Interviewer: The target is LCL3 from Enterospora canceri, possibly a single domain of it: MFMSSIGLVTKVIDGDTIRVKFYKDQTNLKGLTDEIKIRFAGMDTPELNETNGKEPERWAYDAKNFVEKIIGNTNVKVEFLGIDRFNRDIGIIHLINGTDLNQLLIEGGYAKIYKGNNQQYGRKLAEYQEAENRARMKRLRLWQ

The starting nanobody, numbered sequentially along its chain, is: EVQLVESGGGLVQAGGSLRLSCVASGITISDSFLAWYRQPPGNERDWVATIYGDTIFYADSVKGRFTVSRDNAKNTLYLQMNSLEPEDTATYYCWDIDNQIWGQGTLVTVSS

Predicted starting complex, target first:
Amino acid sequence: MFMSSIGLVTKVIDGDTIRVKFYKDQTNLKGLTDEIKIRFAGMDTPELNETNGKEPERWAYDAKNFVEKIIGNTNVKVEFLGIDRFNRDIGIIHLINGTDLNQLLIEGGYAKIYKGNNQQYGRKLAEYQEAENRARMKRLRLWQ
Amino acid sequence: EVQLVESGGGLVQAGGSLRLSCVASGITISDSFLAWYRQPPGNERDWVATIYGDTIFYADSVKGRFTVSRDNAKNTLYLQMNSLEPEDTATYYCWDIDNQIWGQGTLVTVSS
Repeated sequence: MFMSSIGLVTKVIDGDTIRVKFYKDQTNLKGLTDEIKIRFAGMDTPELNETNGKEPERWAYDAKNFVEKIIGNTNVKVEFLGIDRFNRDIGIIHLINGTDLNQLLIEGGYAKIYKGNNQQYGRKLAEYQEAENRARMKRLRLWQ
Repeated sequence: EVQLVESGGGLVQAGGSLRLSCVASGITISDSFLAWYRQPPGNERDWVATIYGDTIFYADSVKGRFTVSRDNAKNTLYLQMNSLEPEDTATYYCWDIDNQIWGQGTLVTVSS
């Protein structure tokens, strides 16, 4: 059973992490919670390295900018998949129209599938694998 | 300047088929994040499908009946609509999600 909630994206931290305030009234989209940090399920994007003194990894800002353009300051539906070993909320980010943003990042070569934990994909492992294969065959971004 | 121009709408009997076209300029279709929407008479715009790369998402109401495709050489997005029903009557729009640009729409009327 997967729980989903609609919330307002208040910050895009990087290509696979955002901050969201959820609506207390899901029917009327009213009343916002405190911010919750959501880690995108099943994938990794390159590290920005903004706080550790290293150079940004190639494509890190491109991934962040892709996410920012699509969902920055907009409503999204987060499908929660649980909490990881670092106590982060893990989710699949759906646009209100039903589009799976996690899958788009993989299709575009901005993200690679996170290996070794099938439970982090919900029902989407096959779709994510096909998207990753296409990105790799096309030599997109991370696959150059 | 981004422009999207839809065509291919018309009157069709229930059970029939139509193919809609969306010709783009100012963007490259193969690199674009695009959607089809429709607006039934007197109603809000409803999402129909989204395409990015070779990943396509469909609304449940059109799955199995509608197919999105593109011709990169013509910079054109298509919506093949099969098994049309009267509730598919609407003005159909293509939408560039990145640039927030709508086409002018093309009317599809499905008669019983």

Designer: Every structure here, and every gain, loss or tie, is a computational estimate rather than a measurement.

Interviewer: The binder's Phe57, in CDR2, rests against the target's Thr99, Asp100 and Gln103. Hypothetically, would Phe57Trp make binding worse or better?

Designer: Far worse, by prediction. The variant has no reliable placement on the target, perhaps because the double ring needs more room than this surface offers.

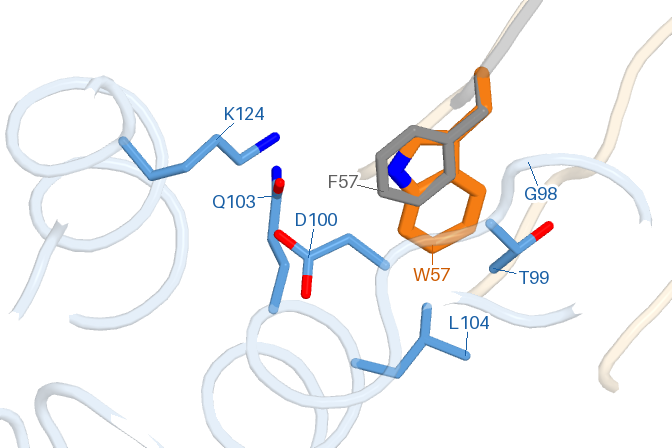
Phe57Trp overlaid on the parent's pose near target Thr99, Asp100 and Gln103, with the old side chain gray, the new one orange and target residues blue. These views use one predicted model apiece and draw its polar contacts as dashes; the description keeps to bonds found in a majority of the models.

Interviewer: Tyr52, also in the binder's CDR2, lies against target Phe66, Leu104, Glu107 and Gly108. Which way does Tyr52Thr shift predicted affinity?

Designer: Sharply downward, with no convincing complex. A short threonine probably cannot cover the largely nonpolar patch that the ring spans.

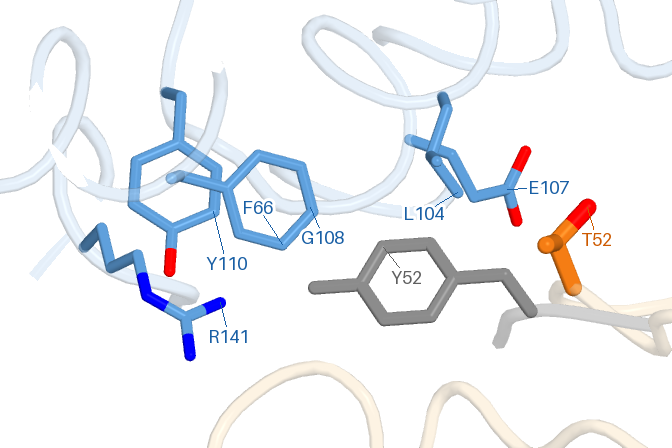
Tyr52Thr with target Phe66, Leu104, Glu107 and Gly108.

Interviewer: The binder's Ile56, in the same loop, makes no lasting contact with the target. How would a variant carrying Ile56Thr fare against the parent?

Designer: Likely better, so it becomes the parent, the design that further mutations build on. The threonine makes no lasting contact either, so the interface doesn't explain the gain. A more polar side chain may simply suit this spot.

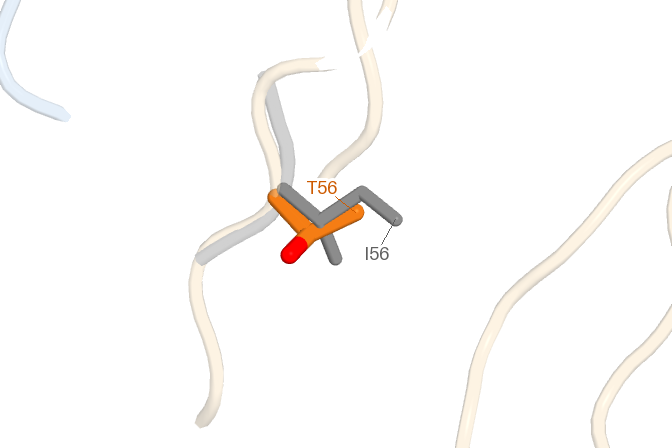
Ile56Thr, with no target residue near enough to draw.

Interviewer: Does Tyr52Leu, replacing the binder's ring beside target Phe66 and Leu104, make a weaker binder?

Designer: Yes, far weaker in the prediction, with no settled binding position. Leucine is hydrophobic, so greasiness alone seems insufficient. The tyrosine's flat shape and reach may matter.

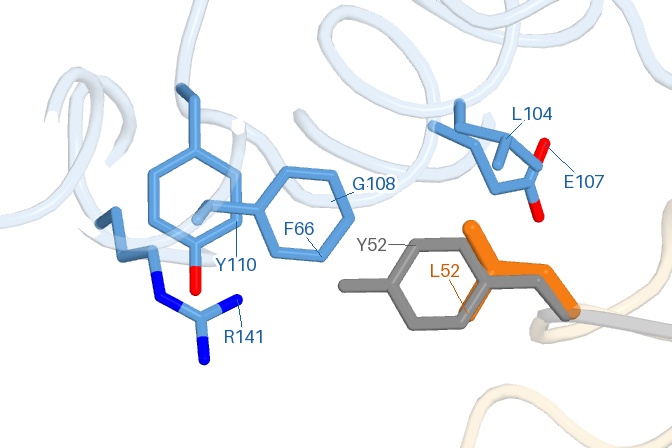
Tyr52Leu overlaid on the parent's pose near target Phe66, Leu104 and Glu107.

Interviewer: The binder's Phe33, in CDR1, touches target Ile70, Thr99 and Leu104. Its Thr50, in CDR2, hydrogen-bonds to Thr99, which Phe57 also touches. Would Phe33Tyr+Thr50Asp+Phe57Trp be a gain or a loss?

Designer: A large predicted loss, leaving no dependable pose. Phe57Trp already has that effect alone, so we learn little about the other two mutations.

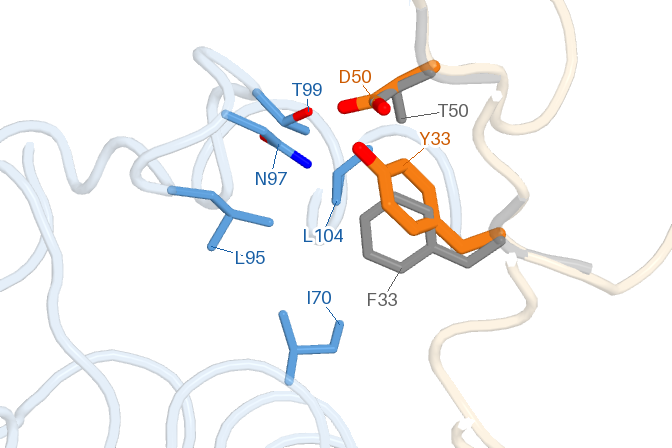
Phe33Tyr and Thr50Asp overlaid on the parent's pose near target Ile70, Thr99 and Leu104.

Interviewer: In the binder, Tyr52 covers the target's Phe66 patch, Gly53 grazes target Glu107 and Lys138, and Asp98 in CDR3 has a backbone hydrogen bond with target Lys69. Where does Tyr52Trp+Gly53Ser+Asp98Asn land relative to the parent?

Designer: Far below it, in the prediction, and its placement is uncertain. Enlarging two neighboring residues could crowd CDR2, but this variant cannot assign blame among the three mutations.

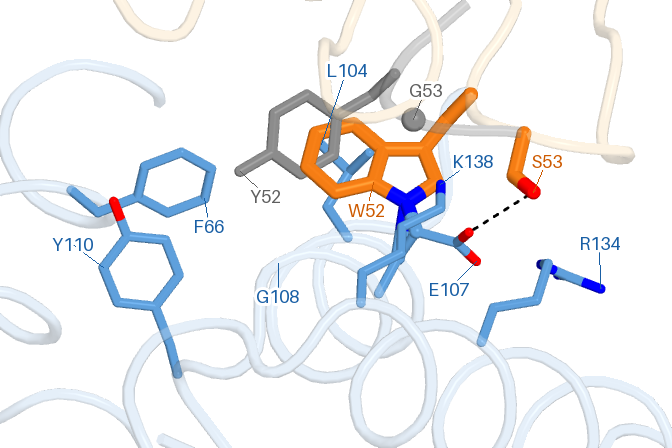
Tyr52Trp and Gly53Ser with target Phe66, Leu104, Glu107 and Lys138.

Interviewer: Phe57Tyr adds a hydroxyl to the binder's ring beside target Thr99, Asp100 and Gln103. Would that make binding worse or better?

Designer: Much worse, as modelled, with no trustworthy pose. Those polar neighbors might look like hydrogen-bond partners, but the ring may fit too closely to accept even one extra oxygen.

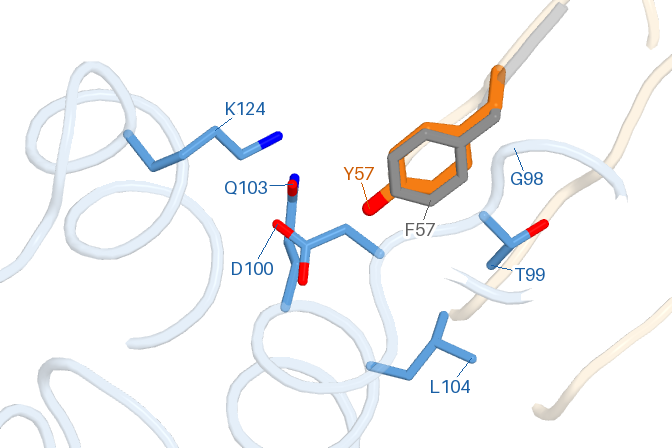
Phe57Tyr overlaid on the parent's pose near target Thr99, Asp100 and Gln103.

Interviewer: Take Gly53Ser alone, where the binder's glycine only brushes target Glu107 and Lys138. In which direction does affinity move?

Designer: Downward; it likely drops. The serine hydrogen-bonds to both residues and presses against Glu107, so the added contacts don't explain the result. Glycine may allow a backbone turn that serine strains.

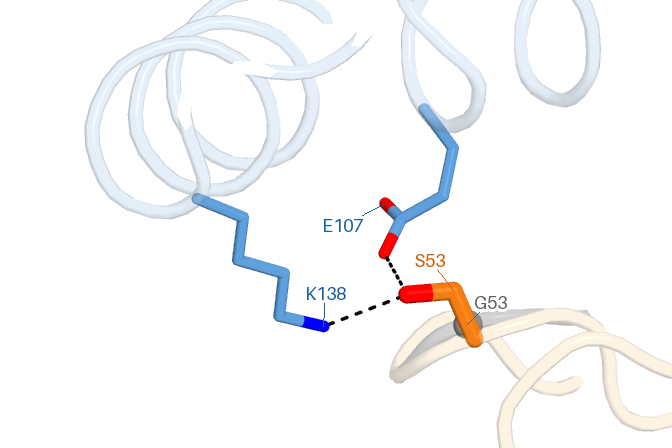
Gly53Ser with target Glu107 and Lys138.

Interviewer: Were the binder to carry Phe57Thr, changing the residue that meets target Thr99, Asp100 and Gln103, how would it fare?

Designer: Likely far worse than the parent. No clear binding arrangement emerges. Threonine presumably gives up the broad contact of the ring, so shrinking this residue does no better than enlarging it.

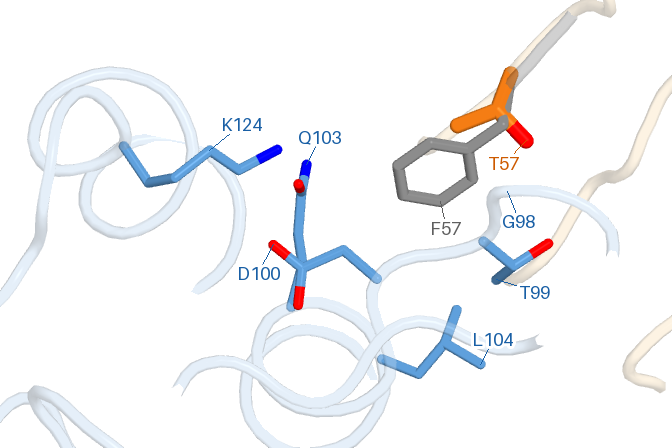
Phe57Thr overlaid on the parent's pose near target Thr99, Asp100 and Gln103.

Interviewer: Does Tyr52Trp by itself weaken binding, at the binder position facing target Phe66, Leu104, Glu107 and Gly108?

Designer: Yes, predicted binding is much weaker, and the pose becomes unreliable. This mutation could therefore account for the earlier triple variant's loss. Being aromatic is apparently not enough, as the wider ring may not fit.

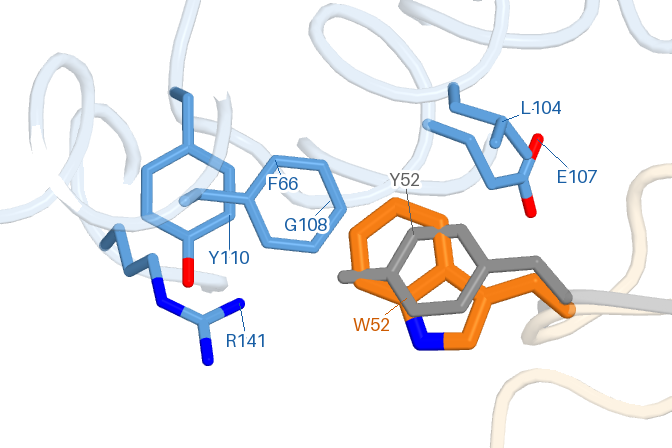
Tyr52Trp with target Phe66, Leu104, Glu107 and Gly108.

Interviewer: Would Phe57Ser be a gain or a loss, where the binder's ring lies along target Thr99, Asp100 and Gln103?

Designer: A heavy computed loss, without a credible complex. Like threonine, serine probably leaves a gap. The site seems to select for phenylalanine's shape, despite its polar surroundings.

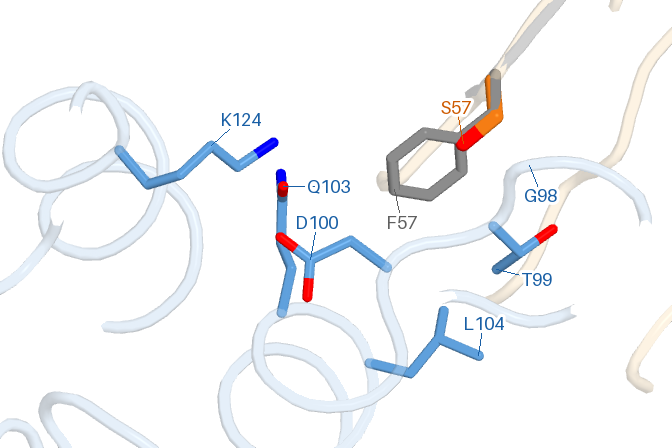
Phe57Ser with target Thr99, Asp100 and Gln103.

Interviewer: The binder's Thr55, in CDR2, touches target Gln103 and hydrogen-bonds to Glu107 and Arg134. Where does the Thr55His variant land?

Designer: Far below the parent, by prediction, with no well-defined position on the target. Histidine can form hydrogen bonds, but its ring is probably too bulky to take the place of a small hydroxyl group between these residues.

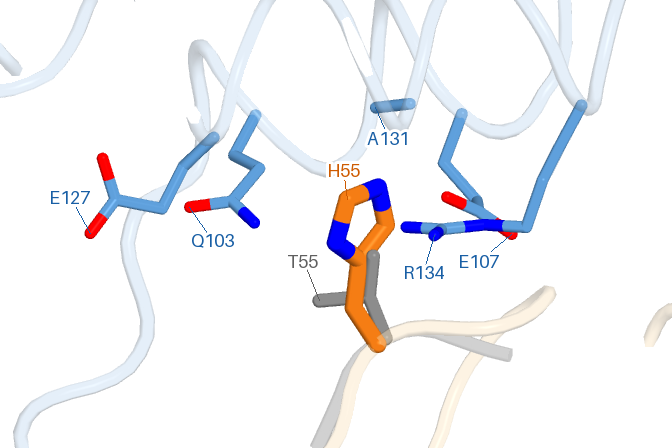
Thr55His overlaid on the parent's pose near target Gln103, Glu107 and Arg134.

Interviewer: The binder's Phe33 sits against target Ile70, Thr99 and Leu104. Hypothetically, would Phe33Leu make binding worse or better?

Designer: Far better, in the prediction, and this becomes the parent. Leucine keeps the contacts with Ile70 and Leu104 and loses the one with Thr99. A smaller, branched side chain may nest more comfortably against those two aliphatic residues than a rigid ring does.

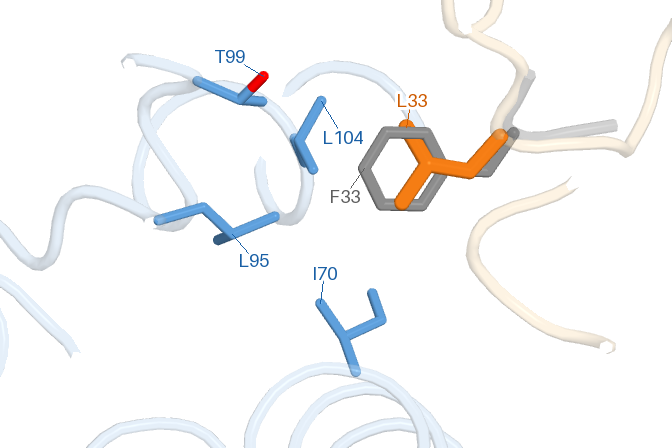
Phe33Leu with target Ile70, Leu95, Thr99 and Leu104.

Interviewer: The binder's Tyr52 still meets target Phe66 and Leu104, its Thr55 bonds to Glu107 and Arg134, and its Asp98 now just skims Lys69. Which way does Tyr52Arg+Thr55Glu+Asp98Met shift affinity?

Designer: Steeply downward, by prediction, and the binder has no assured placement. Arginine would bring charge to a largely nonpolar patch, and glutamate would sit near the target's acidic Glu107. Either could hurt, but none of the three is isolated here.

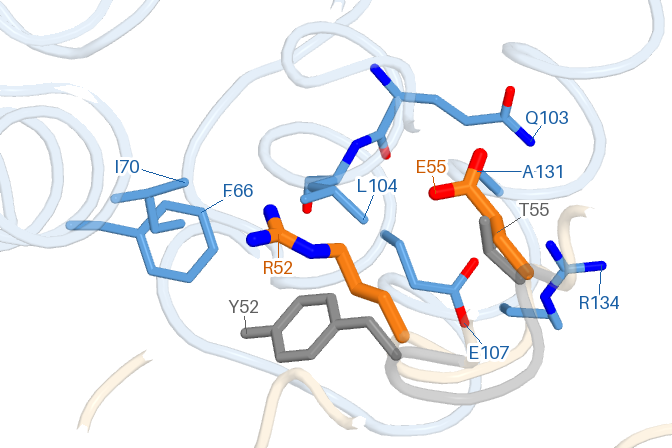
Tyr52Arg and Thr55Glu overlaid on the parent's pose near target Phe66, Leu104, Glu107 and Arg134.

Interviewer: The binder's Ile97, in CDR3, has no consistent contact with the target. How would Ile97Phe fare?

Designer: Likely on par with the parent, so it is not carried forward. The phenylalanine reaches target Leu95, but that extra hydrophobic contact brings no clear predicted benefit.

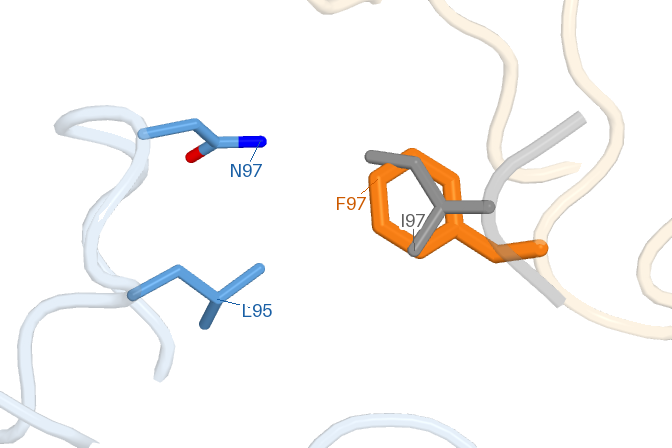
Ile97Phe with target Leu95 and Asn97.

Interviewer: The binder's Thr55 hydrogen-bonds to target Glu107 and Arg134. In CDR3, its Asp98 lightly touches target Lys69 and its Gln100 has no regular partner. Does Thr55Ser+Asp98Glu+Gln100Lys make a weaker binder?

Designer: No, a stronger one by prediction, and it becomes the parent. Ser55 keeps both hydrogen bonds and adds one to target Gln103. The binder's Glu98 lies against target Phe66, its Lys100 hydrogen-bonds to the backbone of Lys69, and its Phe57 now also touches Leu104. Losing a methyl may let CDR2 settle closer, while longer side chains extend CDR3's reach, but no single mutation can take the credit.

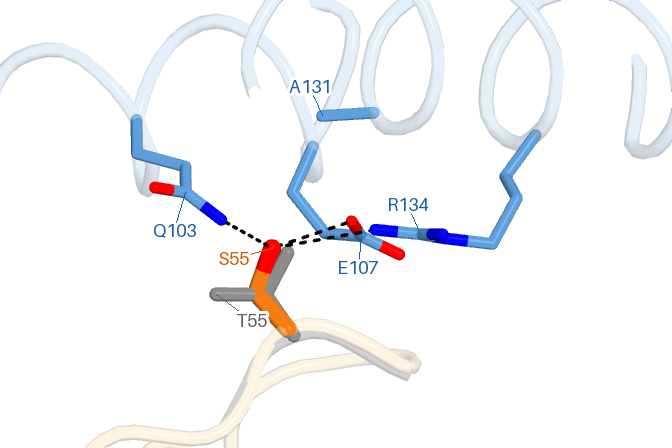
Thr55Ser with target Gln103, Glu107 and Arg134.

Interviewer: Would Tyr52Val be a gain or a loss, where the binder's ring contacts target Phe66, Leu104, Glu107 and Gly108?

Designer: A large predicted loss, with no convincing pose. Valine is probably too short to span the patch. Even in this improved parent, the site appears to need tyrosine's shape.

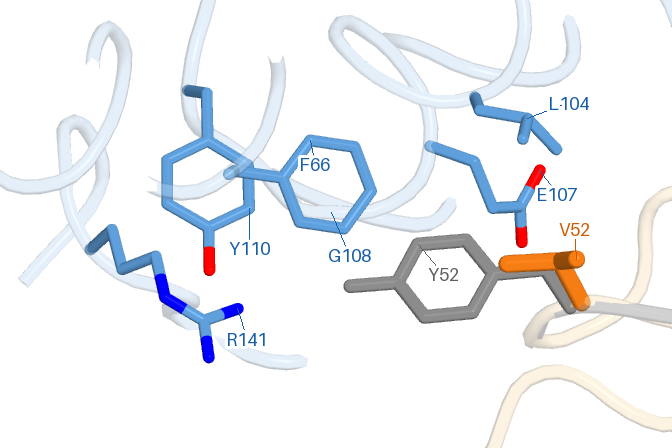
Tyr52Val with target Phe66, Leu104, Glu107 and Gly108.

Interviewer: Which design comes out best overall?

Designer: The one carrying Phe33Leu+Thr55Ser+Ile56Thr+Asp98Glu+Gln100Lys. It is predicted to bind far better than the starting nanobody, with a confidently modelled interface. Its sequence is: EVQLVESGGGLVQAGGSLRLSCVASGITISDSLLAWYRQPPGNERDWVATIYGDSTFYADSVKGRFTVSRDNAKNTLYLQMNSLEPEDTATYYCWDIENKIWGQGTLVTVSS

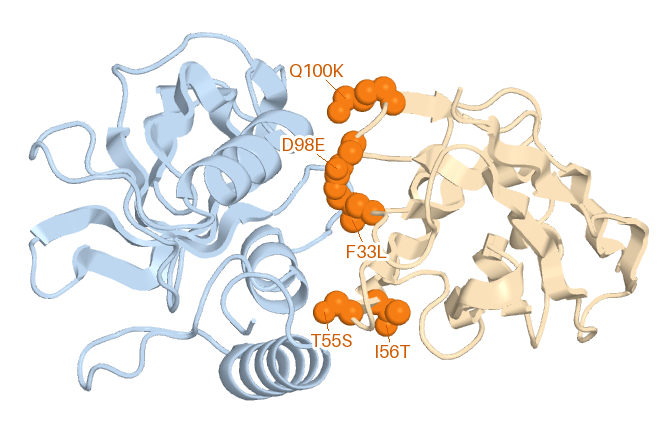
The whole final complex, with the target pale blue, the binder pale orange and side chains that differ from the start as orange spheres.

Interviewer: What does this target want from a binder?

Designer: The predictions favor a closely fitted CDR2 with two particular rings: Tyr52 against target Phe66, Leu104, Glu107 and Gly108, and Phe57 against Thr99, Asp100, Gln103 and Leu104. Every replacement tried at either position, larger or smaller, is heavily disfavored. Between them, they favor glycine at binder position 53 and a small hydroxyl side chain at 55, bonding to target Glu107 and Arg134. Threonine is preferred to isoleucine at 56, away from the contacts. In CDR1, they strongly favor leucine over phenylalanine at 33, facing target Ile70 and Leu104.

Other binder residues support the modelled interface. Tyr37 and Trp47 in the framework meet target Asn97, Thr50 hydrogen-bonds to Thr99, and Asp54 forms a salt bridge with Lys138, though none is varied alone. In CDR3, Glu98 and Lys100 reach target Phe66 and Lys69, and are favored only as a set with Ser55.

The predictions argue against reshaping either ring, putting bulk at binder position 55, or adding contacts for their own sake. Serine at 53 gains hydrogen bonds yet does worse, while leucine at 33 gives up a contact and does far better.